Editing a minibinder against PsiB

The target is PsiB, the conjugation system SOS inhibitor of Enterobacterales: MSEVCLNILTKQRVPQGVDPLIRIWSLEHWLKDLERVCGIQLLEESASRQCFILHFDAGRPSPDQVEVERTRSDSRISVTHRIPPPGIKSLSAEWWTEPEYPGILFVCRRMLMDEAVYSPAMARNMFGLLRENIDKLTGQPSCDKE

The starting design is a 63-residue minibinder: MSEEEIEELEEELKKLLRSDLTDEKIKELEKKFEEKGVELEVEVEAGSNYWAIIVKPFKERKN

Predicted complex (target, then binder):
């Protein structure tokens, strides 16, 4: 069975006055602002490192969970899944900013999976979920809500 | 693909992301990896406040 690597990279302008890495680092924002997230179990925490279990899609018969390790510097959050989602062999990411591109959040995600797991529809769904998470965590206004 | 090849691809994609994304630059990237025996499938999506690159490296073609 062949492995495939799905890479998703984005750059996105965030609202003025928002520090996106601080927002993304806050597990409280992940729990409160993302509807799919129904629980977070903190395993370890320091100023520069978090390890936690993320529970999501609670209404499904078999709710998904992942175990995540994140580390942070002033300009970068690095993410590794200790236990990735079902069907995924490896999931990692970097979130970062650069002084040359003020107000821009960069994201790089790498997913390894068996070729049989991959489909173009799955890739599009994973991209859509990433975009939604960025918008909600950085405080982008919803055009539906006023 | 080896870990080294994946890391090389990511560095090239990060460079591409910082630049203006053009068809010529995407084709140059695809050709570079084709010469290494790796066929890439690259999609680009842009909206009013974002740009994104979605890449699916295929299994190596026999040459």

In the starting model, the binder's second strand pairs with a target strand through backbone hydrogen bonds to target N7, L9 and K11. Binder A52 and I54 rest against target F127. The binder's first helix lies across the target sheet, setting L17 against target L9 and F106 and forming salt bridges with target E94, E98 and R110. All structures and binding outcomes here are computed, not measured. Each variant is built on, and compared with, the best design so far, called the working design.

Variant 1. E10D/L17P/I53A is predicted to bind far worse. The model cannot place the binder reliably, so only the old contacts offer clues. Binder E10 had reached target N7 and R110, and L17 had made a backbone hydrogen bond to target K11. Aspartate may fall short and proline may distort the helix, but the effects cannot be separated.

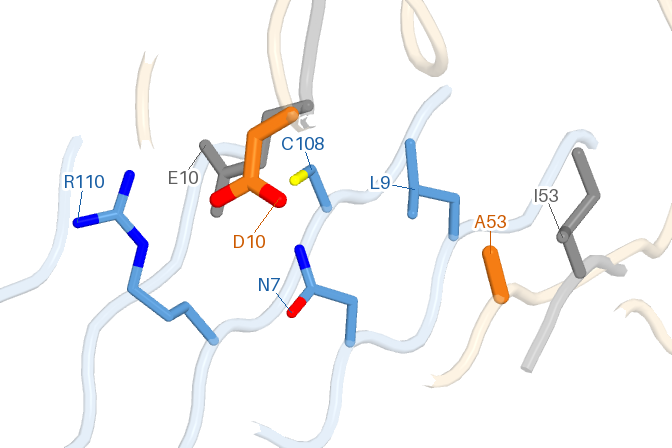
E10D and I53A laid onto the earlier pose near target N7, L9, C108 and R110, with old side chains gray, new ones orange and target residues blue. Each close-up shows one of several predicted models, with close polar atoms joined by dashes; only those that persist from model to model count as bonds in the text.

Variant 2. Carrying E45D/I53E/K59R, the binder is predicted to bind much more weakly, again without a dependable pose. Binder E45 had leaned on target F127, while K59 had no stable partner. I53 had paired with target L9 through its backbone, and glutamate, a poorer strand former, plausibly unsettles that pairing.

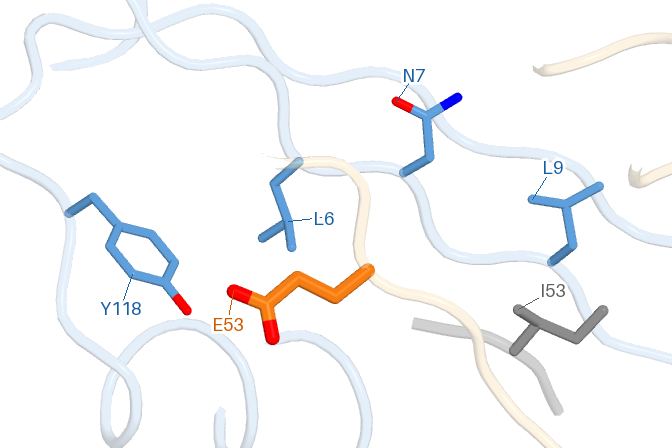
I53E laid onto the earlier pose beside target L6, N7, L9 and Y118.

Variant 3. E3D/I6V/R18G pushes predicted binding down. Binder V6 still meets target R110, but the shorter D3 loses its salt bridge there. G18 gives up the bridge to target E98 and the packing against Y101, making only a backbone hydrogen bond to that tyrosine. The helix probably loosens at both ends.

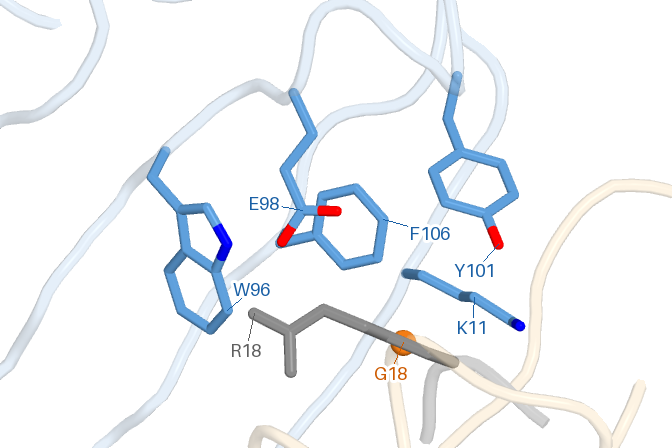
R18G with target W96, E98, Y101 and F106.

Variant 4. When E3R/L17F/E45L is introduced, modelled binding is greatly weakened, and no trustworthy pose emerges. Arginine puts a positive charge where binder E3 had paired with target R110. Phenylalanine may also be too large for the leucine's place between target L9, K11 and F106.

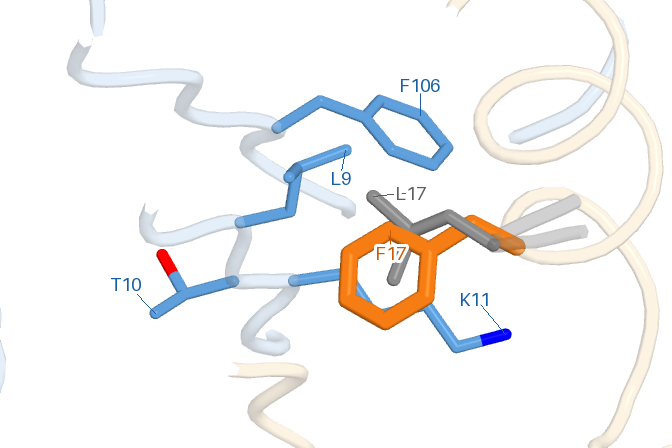
L17F with target L9, T10, K11 and F106.

Variant 5. The N49R/I53E/V55S variant is expected to bind far less tightly. The original residues made backbone hydrogen bonds to target R13, L9 and N7, whereas their replacements only graze that strand. Binder W51 loses its backbone bond to target K11 too. Replacing two beta-branched hydrophobic residues with polar ones seems to unzip the pairing.

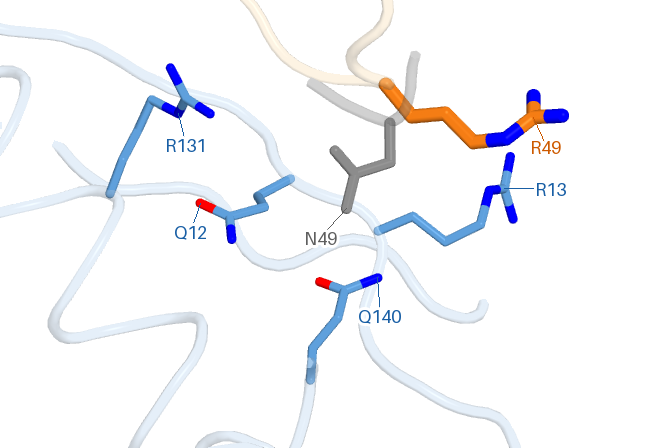
N49R with target Q12, R13, R131 and Q140.

Variant 6. For K56D/K59A, computed affinity drops sharply and the binder's position becomes uncertain. Binder K56 had lain against target L6 and Y118 and hydrogen-bonded to the tyrosine, which a short acid is unlikely to reproduce. K59 had no lasting contact, making K56D the likelier cause.

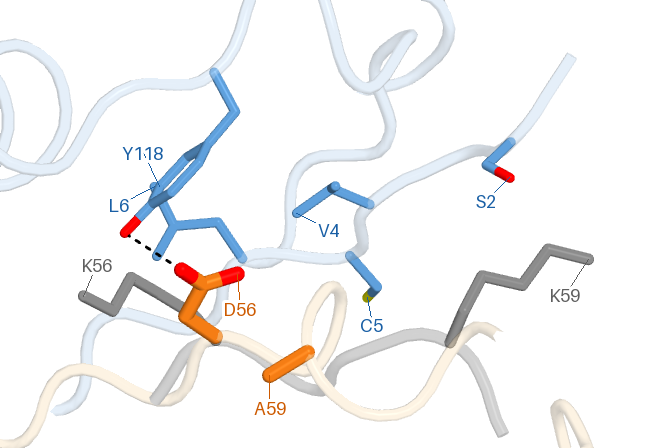
K56D and K59A with target S2, V4, L6 and Y118.

Variant 7. With L13Q/Y50H/K56W, the binder is predicted to bind worse. Binder Q13 still meets target L9, H50 adds hydrogen bonds to target Q12 and D135, and W56 spreads over target Y118, P120, A123 and R124. Those gains apparently fail to offset the lost hydrogen bond to target Y118 and the release of target R110 by binder E3 and I6.

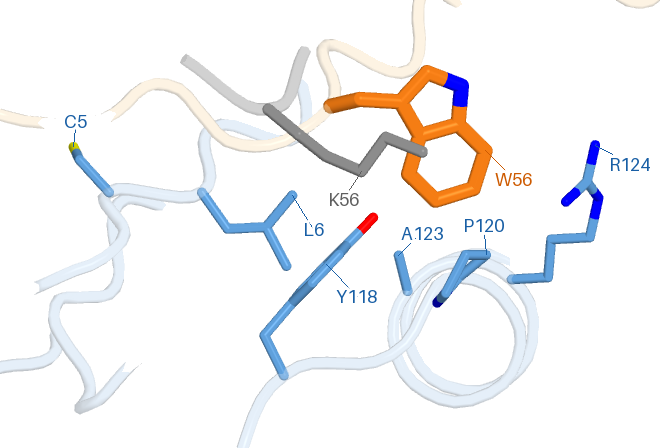
K56W with target Y118, P120, A123 and R124.

Variant 8. K14S/L17V/A52L sends predicted binding steeply downward, leaving no credible pose. Binder K14 had bridged to target E94 and lain across W96 and C108, distances serine probably cannot span. Valine shortens binder position 17, while leucine may crowd the spot where A52 met target T10 and F127.

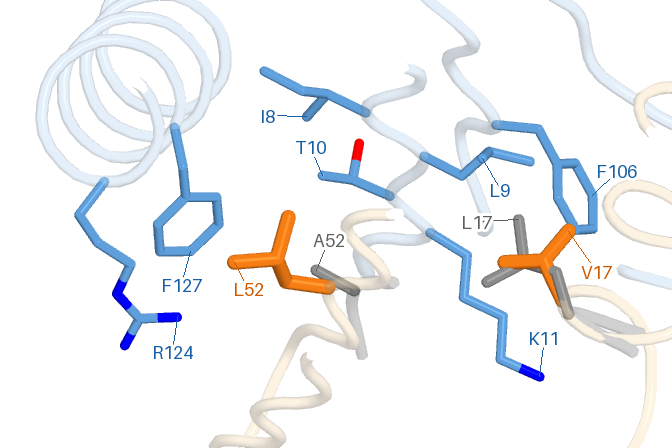
L17V and A52L with target L9, T10, F106 and F127.

Variant 9. Introducing L17F/E45G severely weakens modelled binding, and the complex is again poorly defined. Both variants containing L17F have now failed, consistent with a poor fit beside target L9 and F106. However, both also replace binder E45, which touched target F127, so the phenylalanine is not isolated.

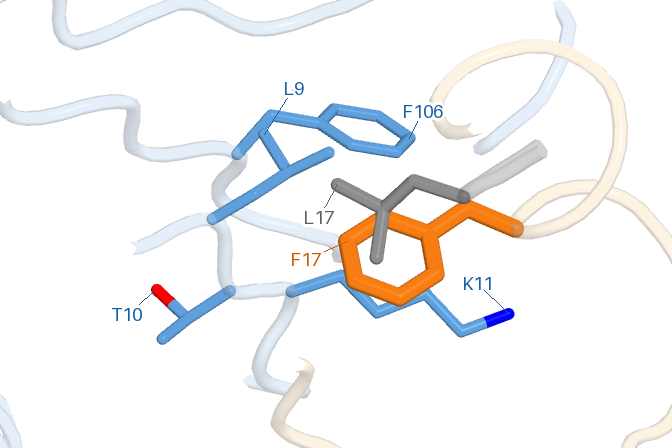
L17F beside target L9, T10, K11 and F106.

Variant 10. E7S/E10S/E45D is expected to hold the target much less tightly. With no reliable pose, the cause is conjecture. The serines remove two binder acids near target R110 and offer little to replace the packing of binder E10 on target C108.

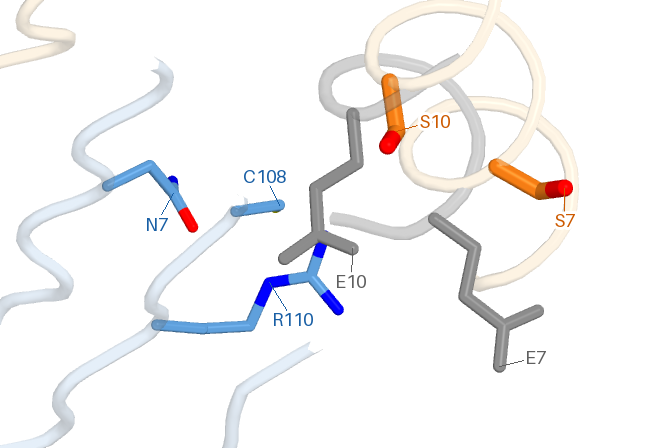
E10S and E7S with target N7, C108 and R110.

Variant 11. For N49H/Y50N/A52W, predicted affinity is far lower. Binder W52 reaches target T10, F127 and R131, but binder E45 leaves target F127 and I54 leaves target I8. Binder H49 loses the backbone pairing with target R13, and N50 no longer covers target R131. Bulk at position 52 may be prying its neighbours away.

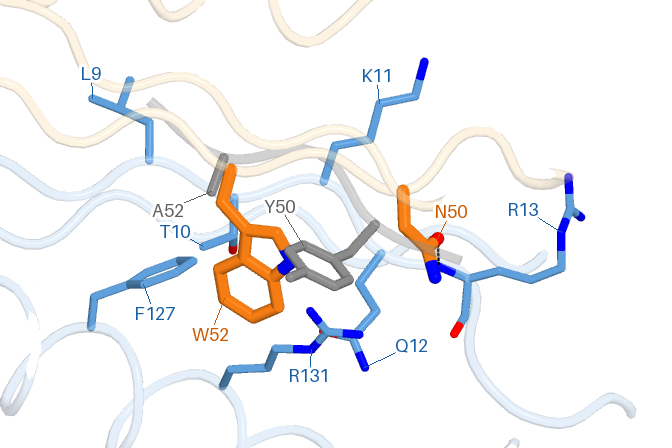
A52W and Y50N with target T10, Q12, R13, F127 and R131.

Variant 12. Carrying L13G/Y50W, the binder is predicted to bind better, and this becomes the working design. Binder W50 keeps the tyrosine's contacts with target Q12 and R131 and extends to F127, while G13 nearly lets go of target L9. The broader ring is the more obvious explanation, although neither edit is tested alone.

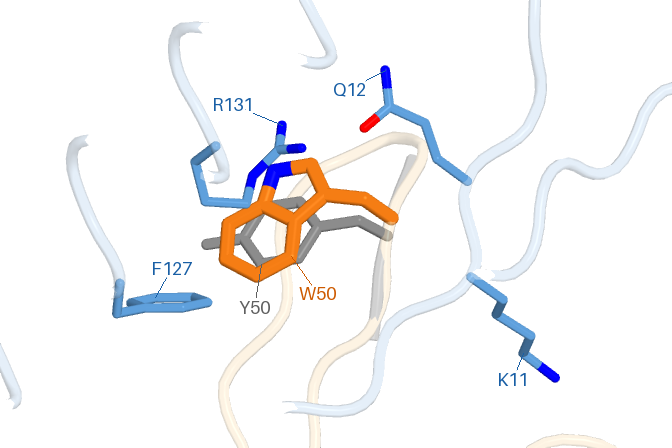
Y50W with target K11, Q12, F127 and R131.

Variant 13. I6K/W51A/P57M moves predicted binding upward, and all three edits are kept. Unlike proline, binder M57 has a backbone NH to donate, and it pairs with target C5, plausibly helping by lengthening the shared sheet. Binder A51 retains both the backbone bond and the packing with target K11, and M1 settles onto target V4 and C5. The gain comes despite binder K6 making little contact and E3 losing its bridge to target R110.

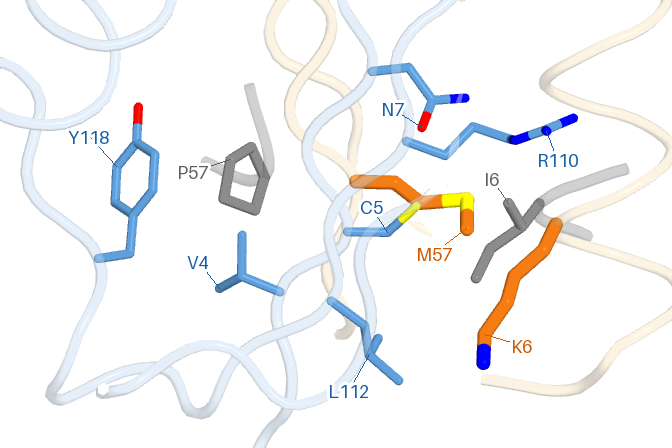
P57M and I6K with target V4, C5, R110 and L112.

Variant 14. When S19T/N49D/K56F is added, computed binding weakens. Binder T19 gains a backbone hydrogen bond to target K11, D49 trades backbone pairing with target R13 for a salt bridge, and F56 meets target L6, Y118 and A123. Meanwhile, binder M1 leaves target V4 and C5, and E45 leaves target F127. These mixed changes do not clearly explain the decline.

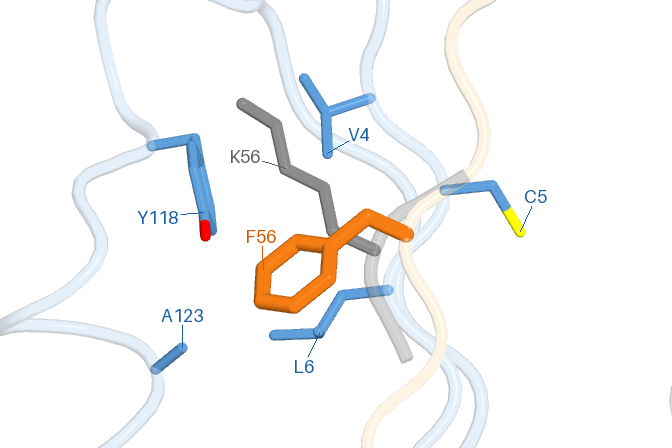
K56F with target V4, L6, Y118 and A123.

Variant 15. The L17Y/N49W/V55H variant is expected to bind far less tightly, and the model finds no convincing placement. Another aromatic replaces binder L17, possibly crowding target L9 and F106. The other edits may disturb backbone pairing with target R13 and N7.

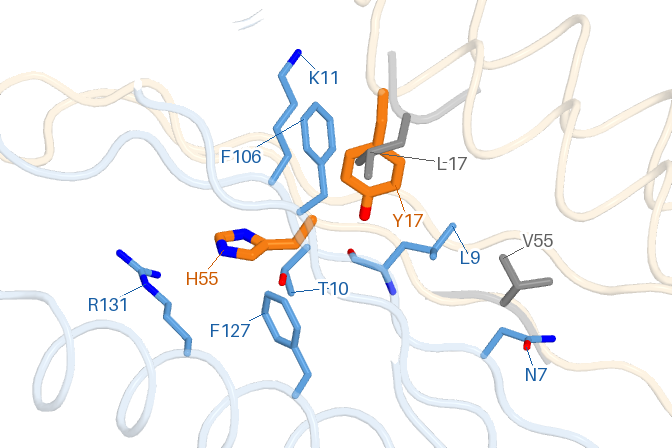
L17Y and V55H with target N7, L9, K11 and F106.

Variant 16. For K6A/A51G/M57E, computed affinity falls a long way. Binder G51 and E57 keep their backbone bonds to target K11 and C5 but lose the packing there, and binder E10 loses target R110. A new backbone bond from binder K59 to target E3 does not compensate, suggesting that strand pairing needs side-chain support.

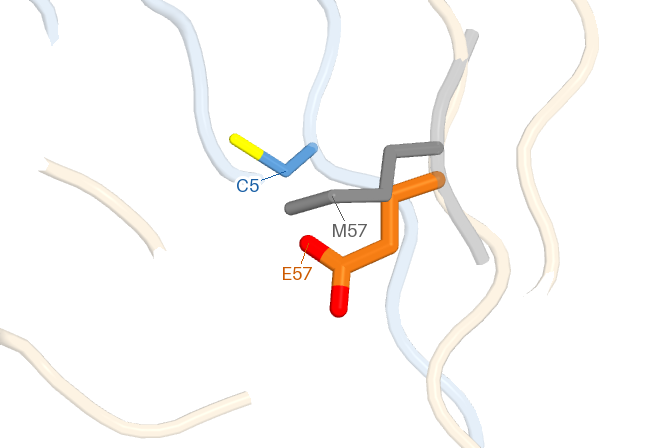
M57E beside target C5.

Variant 17. With E10V/L21I/N49D, the binder is predicted to bind better, and these edits join the working design. Binder V10 stays against target C108 and R110 without holding a negative charge near target E94, and binder E7 takes over the salt bridge to R110. Binder I21 has no steady contact, and D49 keeps the backbone bond to target R13. Relief of repulsion at position 10 is therefore a reasonable, though unproven, explanation.

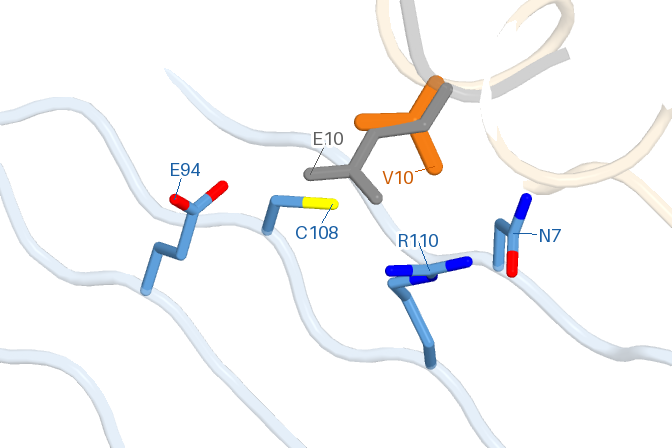
E10V with target N7, E94, C108 and R110.

Variant 18. A52N/I54E drives predicted binding sharply down. Both binder positions lose target F127, and E54 also abandons target I8, merely brushing N7. Binder E45 shifts from target F127 to a salt bridge with R131. Polar side chains appear poorly suited to this hydrophobic patch.

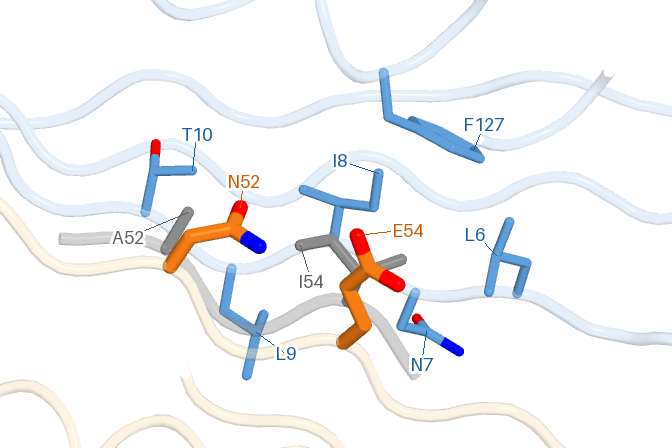
I54E and A52N with target N7, I8, T10 and F127.

The best design overall is variant 17, which carries I6K/E10V/L13G/L21I/N49D/Y50W/W51A/P57M. It is predicted to bind far better than the start, with a confidently modelled interface.

Its sequence is: MSEEEKEELVEEGKKLLRSDITDEKIKELEKKFEEKGVELEVEVEAGSDWAAIIVKMFKERKN

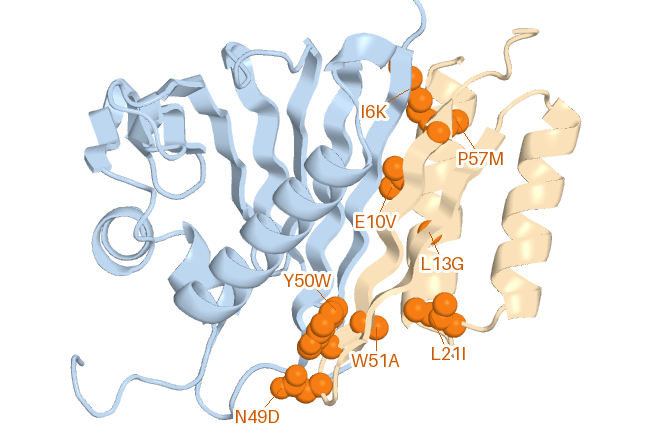
The final complex, with the target pale blue, the binder pale orange and side chains that differ from the start as orange spheres.

The predictions favor a binder that extends the PsiB sheet, with positions 49, 51, 53, 55 and 57 pairing with the backbone of target R13, K11, L9, N7 and C5. They prefer beta-branched hydrophobic residues at 53 and 55, and a nonpolar side chain with a free backbone NH at 57. Alanine suffices at 51. Around target F127, the favored binder has a broad aromatic at 50, alanine at 52 and isoleucine at 54, with E45 alongside, while its K56 covers target Y118.

On the helix, the models favor leucine at 17 and a small hydrophobic residue at 10, with binder E7, K14 and R18 matched to target R110, E94 and E98. They argue against replacing L17, putting bulk or polarity at 52, or placing acids at 53, 54, 56 or 57. Because every variant combines edits, each of these preferences remains an inference.